Designing a nanobody against a bacterial malectin domain-containing protein

Target sequence: MMADTAIRVNLGGGEYRDSEGNVWHADKAYTPGSWGCTNLPGTDVLTTADPILGTRDPELFRSVRMGEEMVYRFDLPDGEYEVRILFAEIYWETGSAEQQDVYIQGKRVLRAFNIFDEAGHDTALVKTFRTKVADGKLEIRFVGRSLPMHSGARACAIEILPIS

Starting nanobody: EVQLVESGGGLVQPGGSLRLSCAASRFDFSKNVMYWVRQAPGKGLEWVSEIFPGGSFTKYPDSVKGRFTISRDNAKNTLYLQMNSLRPEDTAVYYCAAPGRRVPIRDLDGIAYRGQGTLVTVSS

Folding the sequences together gives this model.
């Protein structure tokens, strides 16, 4: 239970060791018994080489996975978990209309969330939640709410930590 | 100055296909969201398709979904629109366009760049 259930994923990016020594895994499709994006082919990746403000680990904010919907599933022991989701607006420079809803275990934890409105361009933003796993899985669903031309949900990284 | 040059338009029978191309120059094509928009005779601009810089996230209105496919070749700075199962109501001037990177376009008012267009006529 304790040492083996922490999961860190660099969405849209490769493996990265952060400033605390933790390894963030390369993004991938979901496989049973593991974790990943369940709808990977319906998504895309954006990257930037820009400096990212407000973090010691800008690399975790330099790639995003995006799409109309992104669903990440984590096969985990039952228990309580802290979920941290890392965001940055790395495309729209002076304003954004991009909004998303975020669901954890089917509960909406962010509604009409706009990264740019909270943090501006190229600036780290972290949202932290607690949730319970009761059926061996943790599911995070990102749903775009933009107008038809811009329906992109997006996130940079996910960290899931057991609460002991 | 930015140049977007469309080509590939022409006269085609209903049910036919055309492939449009857009050559971009003096423009950071590979980092921009790109659109196809069209203007039918006597009508305003209509959004037809959107593609993000990575090339995998694409969007279409219901009027063309399943018939049109947007794509891009970032190495060649070229945008494409494959149009299949064409209908008379697809008759329009088709434009390659981009919003830029400042703010997302909610309506077509925010188009930062647009080419001169290529005419597509679908007629029996």
């Amino acid at each position: 239970m304790m040492a083996d259930t922490a999961i860190r994923v660099n969405l849209g990016g490769g493996e990265y060791r952060d400033s605390e020594g933790n390894v963030w895994h390369a993004d991938k499709a979901y496989t049973p018994g593991s974790w990943g994006c369940t709808n990977l082919p319906g998504t895309d990746v954006l990257t930037t080489a820009d400096p990212i403000l407000g973090t010691r680990d800008p690399e975790l904010f330099r790639s995003v996975r995006m799409g109309e919907e992104m669903v990440y599933r984590f096969d985990l022991p039952d228990g309580e978990y802290e979920v941290r989701i890392l965001f940055a607006e790395i495309y729209w420079e002076t304003g954004s209309a991009e909004q998303q809803d975020v669901y954890i275990q089917g509960k909406r934890v962010l509604r009409a969330f706009n990264i740019f409105d909270e943090a501006g361009h190229d600036t780290a933003l972290v949202k932290t939640f607690r949730t319970k796993v009761a059926d061996g899985k943790l599911e995070i669903r990102f749903v775009g709410r933009s107008l038809p031309m811009h329906s992109g949900a997006r996130a940079c990284a996910i960290e899931i930590l057991p609460i002991s | 100055e930015v140049q977007l040059v469309e080509s590939g338009g022409g006269l085609v029978q209903p049910g036919g296909s055309l492939r449009l191309s857009c050559a971009a120059s003096r423009f950071d094509f590979s980092k921009n969201v790109m659109y196809w928009v069209r203007q039918a005779p006597g009508k305003g601009l209509e959004w037809v398709s959107e593609i993000f810089p990575g090339g995998s996230f694409t969007k279409y209105p219901d009027s063309v979904k399943g018939r049109f496919t947007i794509s891009r070749d970032n190495a060649k700075n070229t945008l494409y629109l494959q149009m299949n199962s064409l209908r008379p109501e697809d008759t329009a001037v088709y434009y390659c366009a981009a919003p830029g990177r400042r703010v997302p376009i909610r309506d077509l008012d925010g188009i930062a760049y647009r080419g001169q267009g290529t005419l597509v006529t679908v007629s029996s």

Residues are numbered sequentially along each chain, without an antibody numbering scheme. The site combines target strand residues, including D44, L46 and M66, with two target loops, I90 to E98 and S146 to G152. At the start, the binder's CDR2 lies against the strands, while CDR1 and CDR3 meet both loops.

All structures here are computed models, and the outcomes drawn from them are predictions, not measurements. Each variant is built on and compared with the current lead, the best design so far.

1. What does N32T do in CDR1? Prediction: the variant binds more weakly in the model, and the starting design remains the current lead. Both asparagine and threonine only graze target Y91. However, binder R101 loses its contact with that ring and its hydrogen bonds to the backbone of target I90 and E93, suggesting an indirect effect on CDR3.

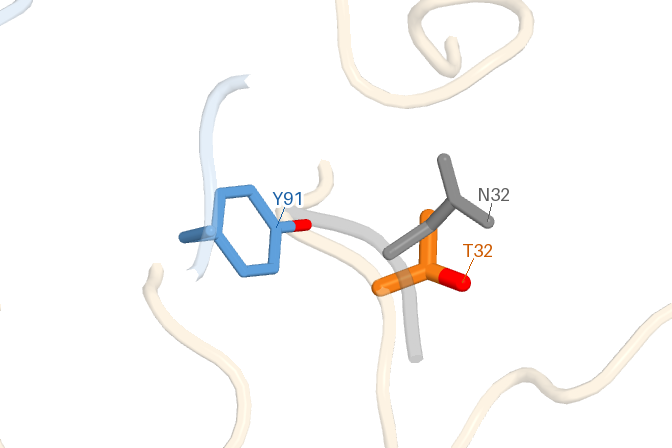
N32T beside target Y91, with the old side chain gray, the new one orange and target residues blue, as in every close-up. Dashes in these pictures mark polar contacts in a single prediction; the text follows the consensus of the predictions, so the two can differ.

2. How does F52Y in CDR2 fare? Prediction: computed affinity is higher, and the change is carried forward. Tyrosine keeps the ring against target L46 and M66 and adds hydrogen bonds to target E98 and R154. Reaching these polar partners beside a hydrophobic patch plausibly outweighs the bonds that binder R101 loses to target I90 and E93.

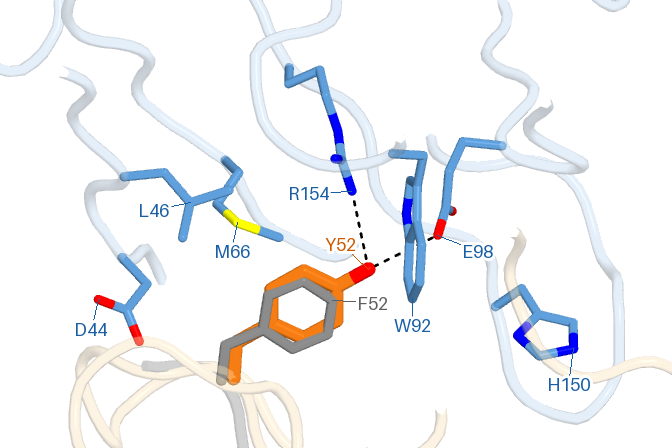
F52Y among target L46, M66, E98 and R154.

3. What follows from P53F, next along CDR2? Prediction: the variant is inferior by the score and is dropped. Proline rests on target L46, while phenylalanine also reaches target M66 and Y91. Meanwhile binder Y52 and F57 lose their packing with target L46 and D44, respectively, so the added ring may displace its neighbors.

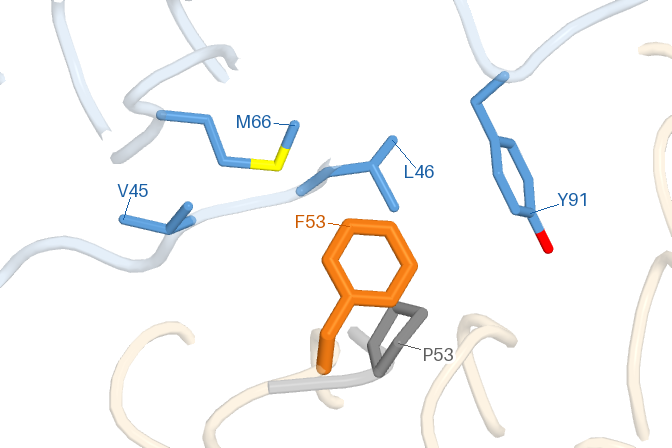
P53F with target L46, M66 and Y91.

4. What is the effect of I105P in CDR3? Prediction: it stabilizes the modeled complex and joins F52Y in the current lead. Isoleucine only brushes target H150, and proline makes similarly light contact with target M149 and H150. Elsewhere, binder K59 gains a hydrogen bond to the backbone of target L147, and binder R101 recovers its bonds to target I90 and E93. Proline restricts the backbone and may favor a loop shape that fits the site.

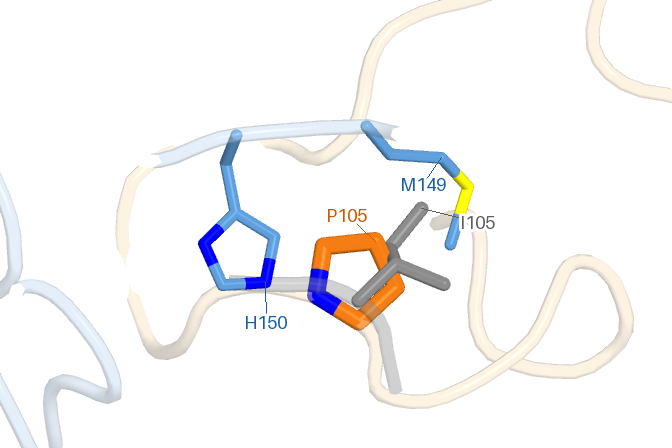
I105P near target M149 and H150.

5. How does R101N in CDR3 compare? Prediction: expected affinity is lower, so arginine stays. Asparagine still touches target Y91 and hydrogen-bonds to target E93, but it gives up the salt bridge to that glutamate and the bond to the backbone of target I90. Arginine's charge and reach both appear useful here.

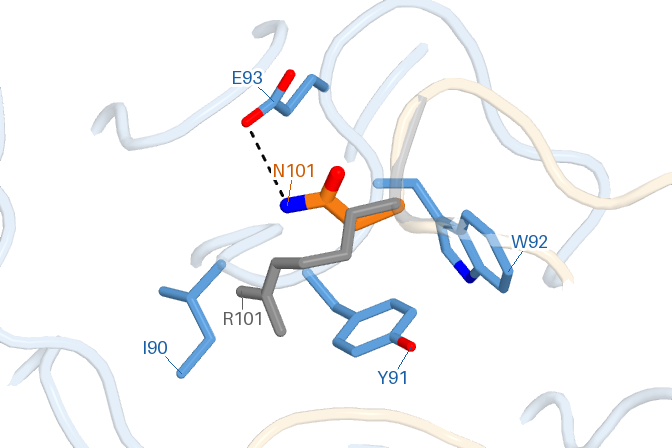
R101N with target I90, Y91, W92 and E93.

6. What happens when Y35L in CDR1 accompanies G100L in CDR3? Prediction: the pair is expected to destabilize the complex, and neither is kept. Binder Y35 lies against target M149, which the smaller leucine hardly reaches. Binder G100 makes a backbone hydrogen bond to target Y91, whereas its replacement has no lasting contact. Either loss could be responsible.

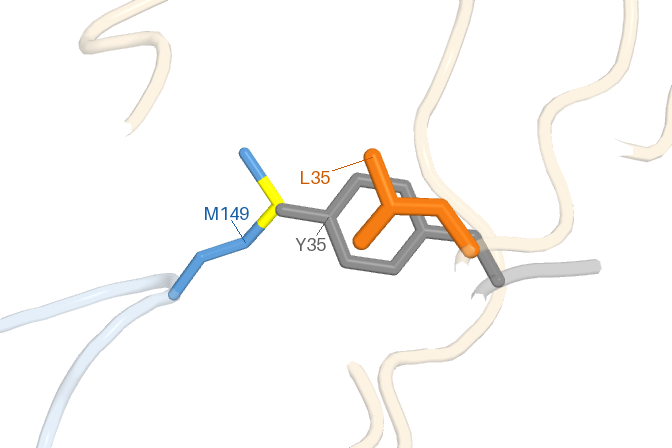
Y35L beside target M149.

7. What does G54D do in CDR2? Prediction: modeled binding is weaker, and glycine remains. The glycine backbone hydrogen-bonds to target D44. Aspartate loses that bond and brings its own negative charge close to the same residue, making repulsion a likely cause. The salt bridge from binder R101 to target E93 also disappears.

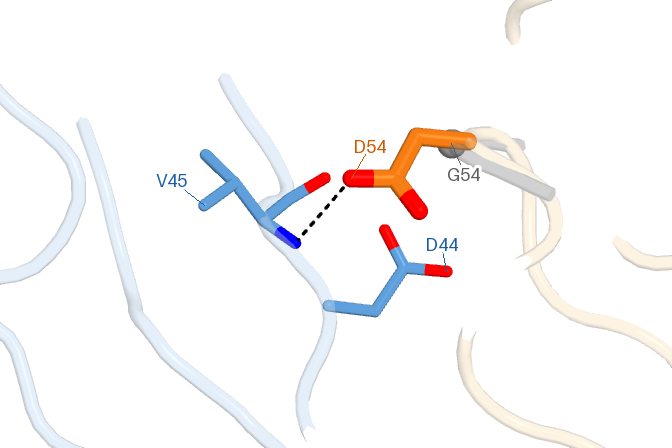
G54D next to target D44 and V45.

8. How does D107M in CDR3 turn out? Prediction: by the score, it is inferior to the current lead. Methionine settles against target M149, which aspartate only skims, but binder G100 loses its hydrogen bond to target Y91. The added hydrophobic contact may come at the expense of the loop's fit elsewhere.

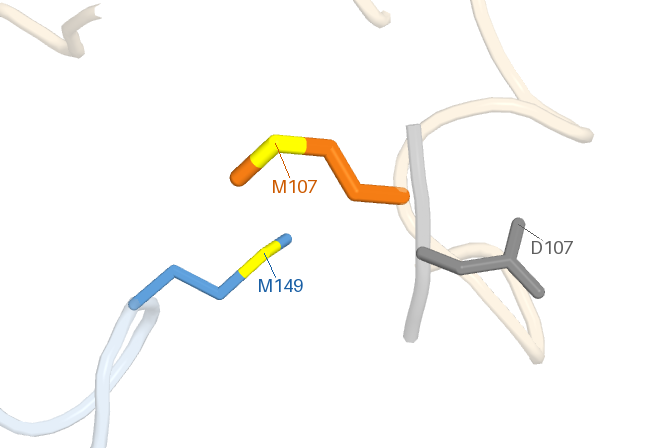
D107M with target M149.

9. What comes of P99V near the start of CDR3? Prediction: computed affinity is lower, and proline is retained. Both residues contact target W92. With valine, however, binder G100 loses its bond to target Y91 and binder R101 its salt bridge to target E93, despite new packing farther along the loop. Proline may position the residues that follow it.

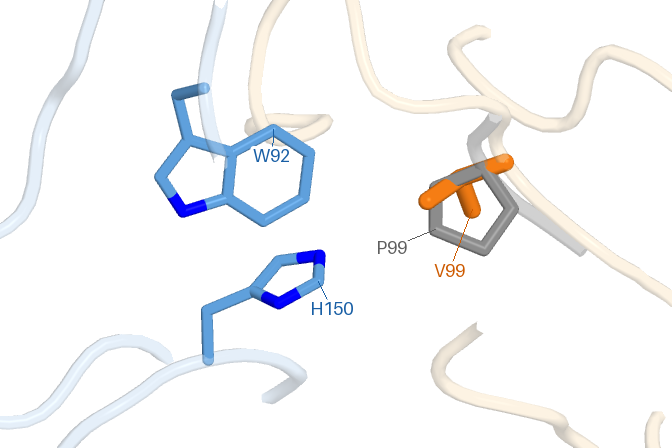
P99V near target W92 and H150.

10. What do V103W and D107K do together in CDR3? Prediction: the variant is expected to bind far more weakly and is discarded. Valine touches target G95, while tryptophan also covers target S96, A97 and H150 and bonds through its backbone to target T94. Lysine loses aspartate's faint contact with target M149. Binder G100 and R101 lose bonds to target I90, Y91 and E93, which suggests a disturbed loop, though neither change can be blamed alone.

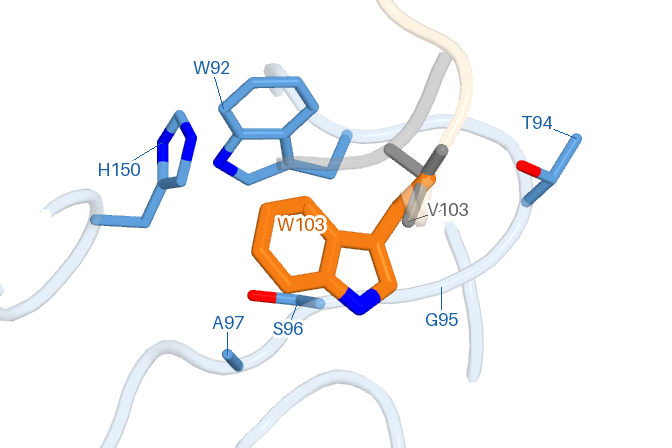
V103W with target T94, G95, S96, A97 and H150.

11. How does P99L in CDR3 fare? Prediction: it destabilizes the modeled complex, so the current lead stands. Leucine preserves the contact with target W92, and new contacts appear elsewhere, but the hydrogen bonds from binder Y52 to target E98 and binder G100 to target Y91 are gone. Valine also loses the latter, supporting a role for proline's backbone shape.

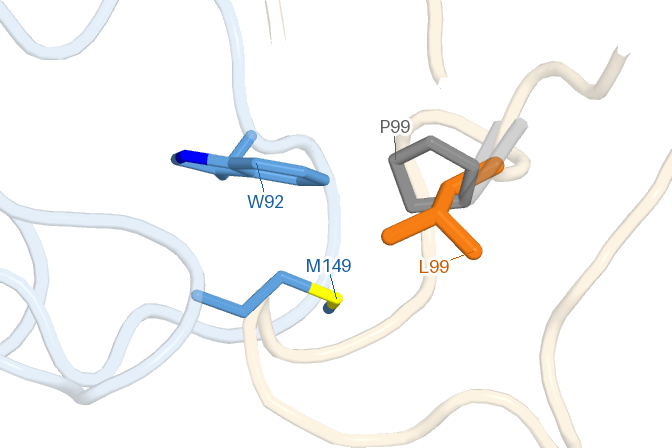
P99L near target W92 and M149.

12. What is the effect of L108S in CDR3? Prediction: expected affinity is lower, and leucine stays. Leucine sits against the hydrophobic side chain of target M149, which small, polar serine scarcely touches. That lost packing probably contributes, along with the loss of the bond from binder G100 to target Y91.

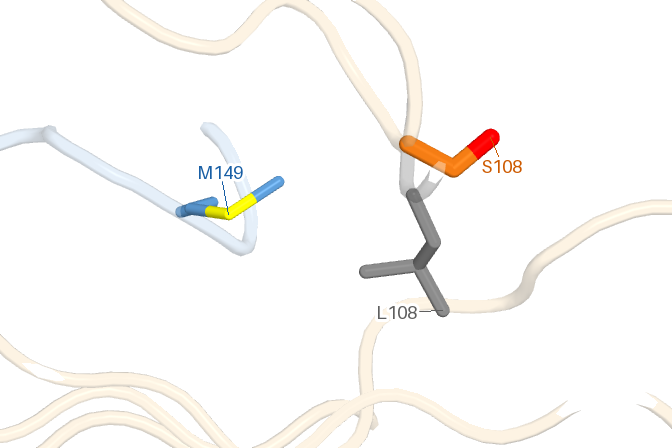
L108S beside target M149.

13. What happens with Y52F in CDR2 plus V103D in CDR3? Prediction: computed affinity is about the same, and the current lead is unchanged. Phenylalanine keeps contact with target M66 but loses target L46 and the hydrogen bond to target E98. Aspartate stays against target G95 and adds a hydrogen bond to target T94. Gains may offset losses, but the pair does not separate them.

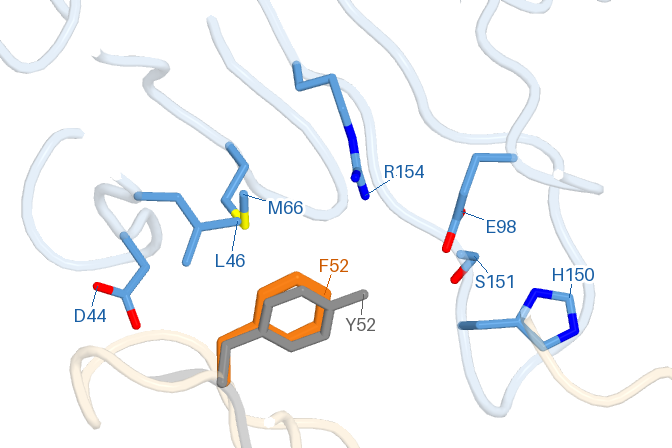
Y52F among target L46, M66, E98 and R154.

14. What does G100A do in CDR3? Prediction: the variant is inferior by the score and is set aside. Like leucine at this position, alanine loses the backbone hydrogen bond to target Y91 and makes no stable contact. The loop may need a backbone conformation that glycine adopts more easily than other residues.

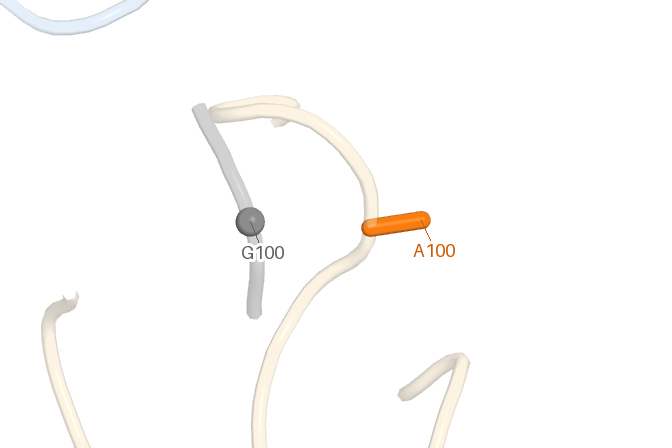
G100A, with no target residue close enough to be drawn.

15. How does R102W in CDR3 compare? Prediction: modeled affinity is far lower, so arginine is kept. The backbone of binder R102 hydrogen-bonds to the backbone of target E93, T94 and G95. Tryptophan merely rests on target G95, and binder G100 and R101 lose hydrogen bonds too. The bulky ring apparently prevents the two main chains from lining up.

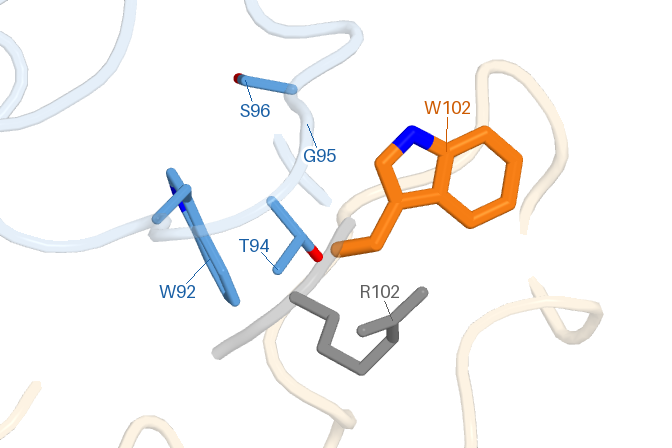
R102W near target W92, T94, G95 and S96, with the old binder laid onto the new pose.

16. What comes of S56G in CDR2 together with V103R in CDR3? Prediction: the variant binds more tightly in the model and becomes the current lead. Glycine keeps the backbone hydrogen bond to target D44 while shedding serine's packing there. Arginine touches target G95 as valine does, and binder P104 gains contact with target A97. These small differences do not clearly explain the gain, and neither change can be credited alone.

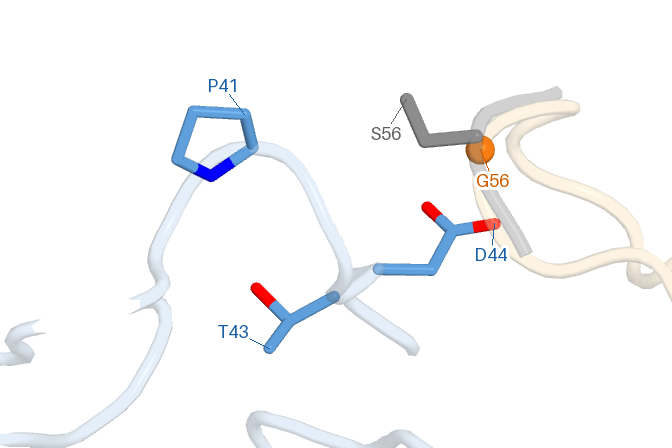
S56G with target P41, T43 and D44.

17. What follows from V33G in CDR1? Prediction: the computed complex is strongly destabilized, and valine stays. The backbone hydrogen bond to target Y91 survives, but the packing against its ring is lost. Binder Y52 and F57 also lose contacts with target L46, E98 and M66, so valine may help seat CDR2 as well.

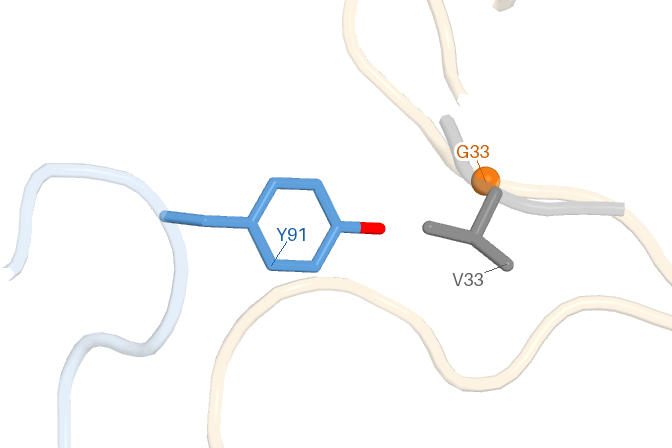
V33G beside target Y91.

The best design overall is variant 16, which carries F52Y, S56G, V103R and I105P. It is predicted to bind far more tightly than the start, and its interface is modeled with confidence.

Final nanobody: EVQLVESGGGLVQPGGSLRLSCAASRFDFSKNVMYWVRQAPGKGLEWVSEIYPGGGFTKYPDSVKGRFTISRDNAKNTLYLQMNSLRPEDTAVYYCAAPGRRRPPRDLDGIAYRGQGTLVTVSS

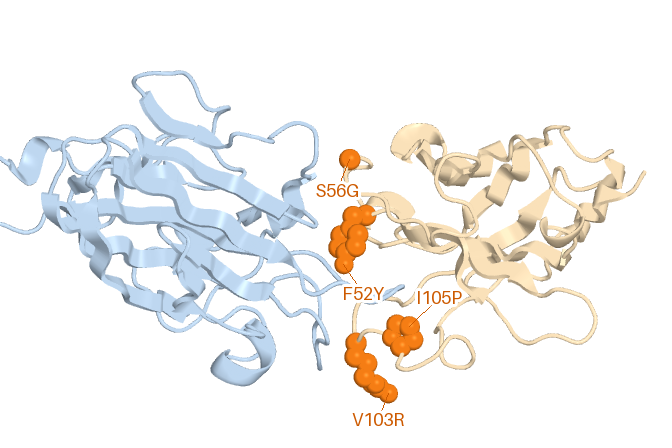
The whole final complex, with the target pale blue, the binder pale orange and side chains that differ from the start as orange spheres.

What does this target want from a binder? The predictions favor a CDR3 whose backbone pairs with the target loop from I90 to G95. In the binder, that means proline at 99 against target W92, glycine at 100, arginine at 101 for the salt bridge to target E93, and arginine rather than tryptophan at 102. Binder P104 bridges the two target loops, and proline is preferred to isoleucine at 105. Binder position 103 accommodates either charge, though only paired changes support this.

In CDR2, the models favor tyrosine at 52, with its ring on target L46 and M66 and its hydroxyl toward target E98 and R154. The binder's glycines at 54 to 56 and F57 offer backbone hydrogen bonds to target D44, while binder K59 pairs with target E68. Hydrophobic support comes from binder V33 on target Y91 and from binder Y35, W47 and L108 around target M149.

The predictions argue against negative charge beside target D44, shrinking binder V33 or L108, adding a side chain at binder position 100, and placing large rings at binder positions 53 or 102. Extra packing tends not to pay when it costs the hydrogen bonds that CDR3 already makes.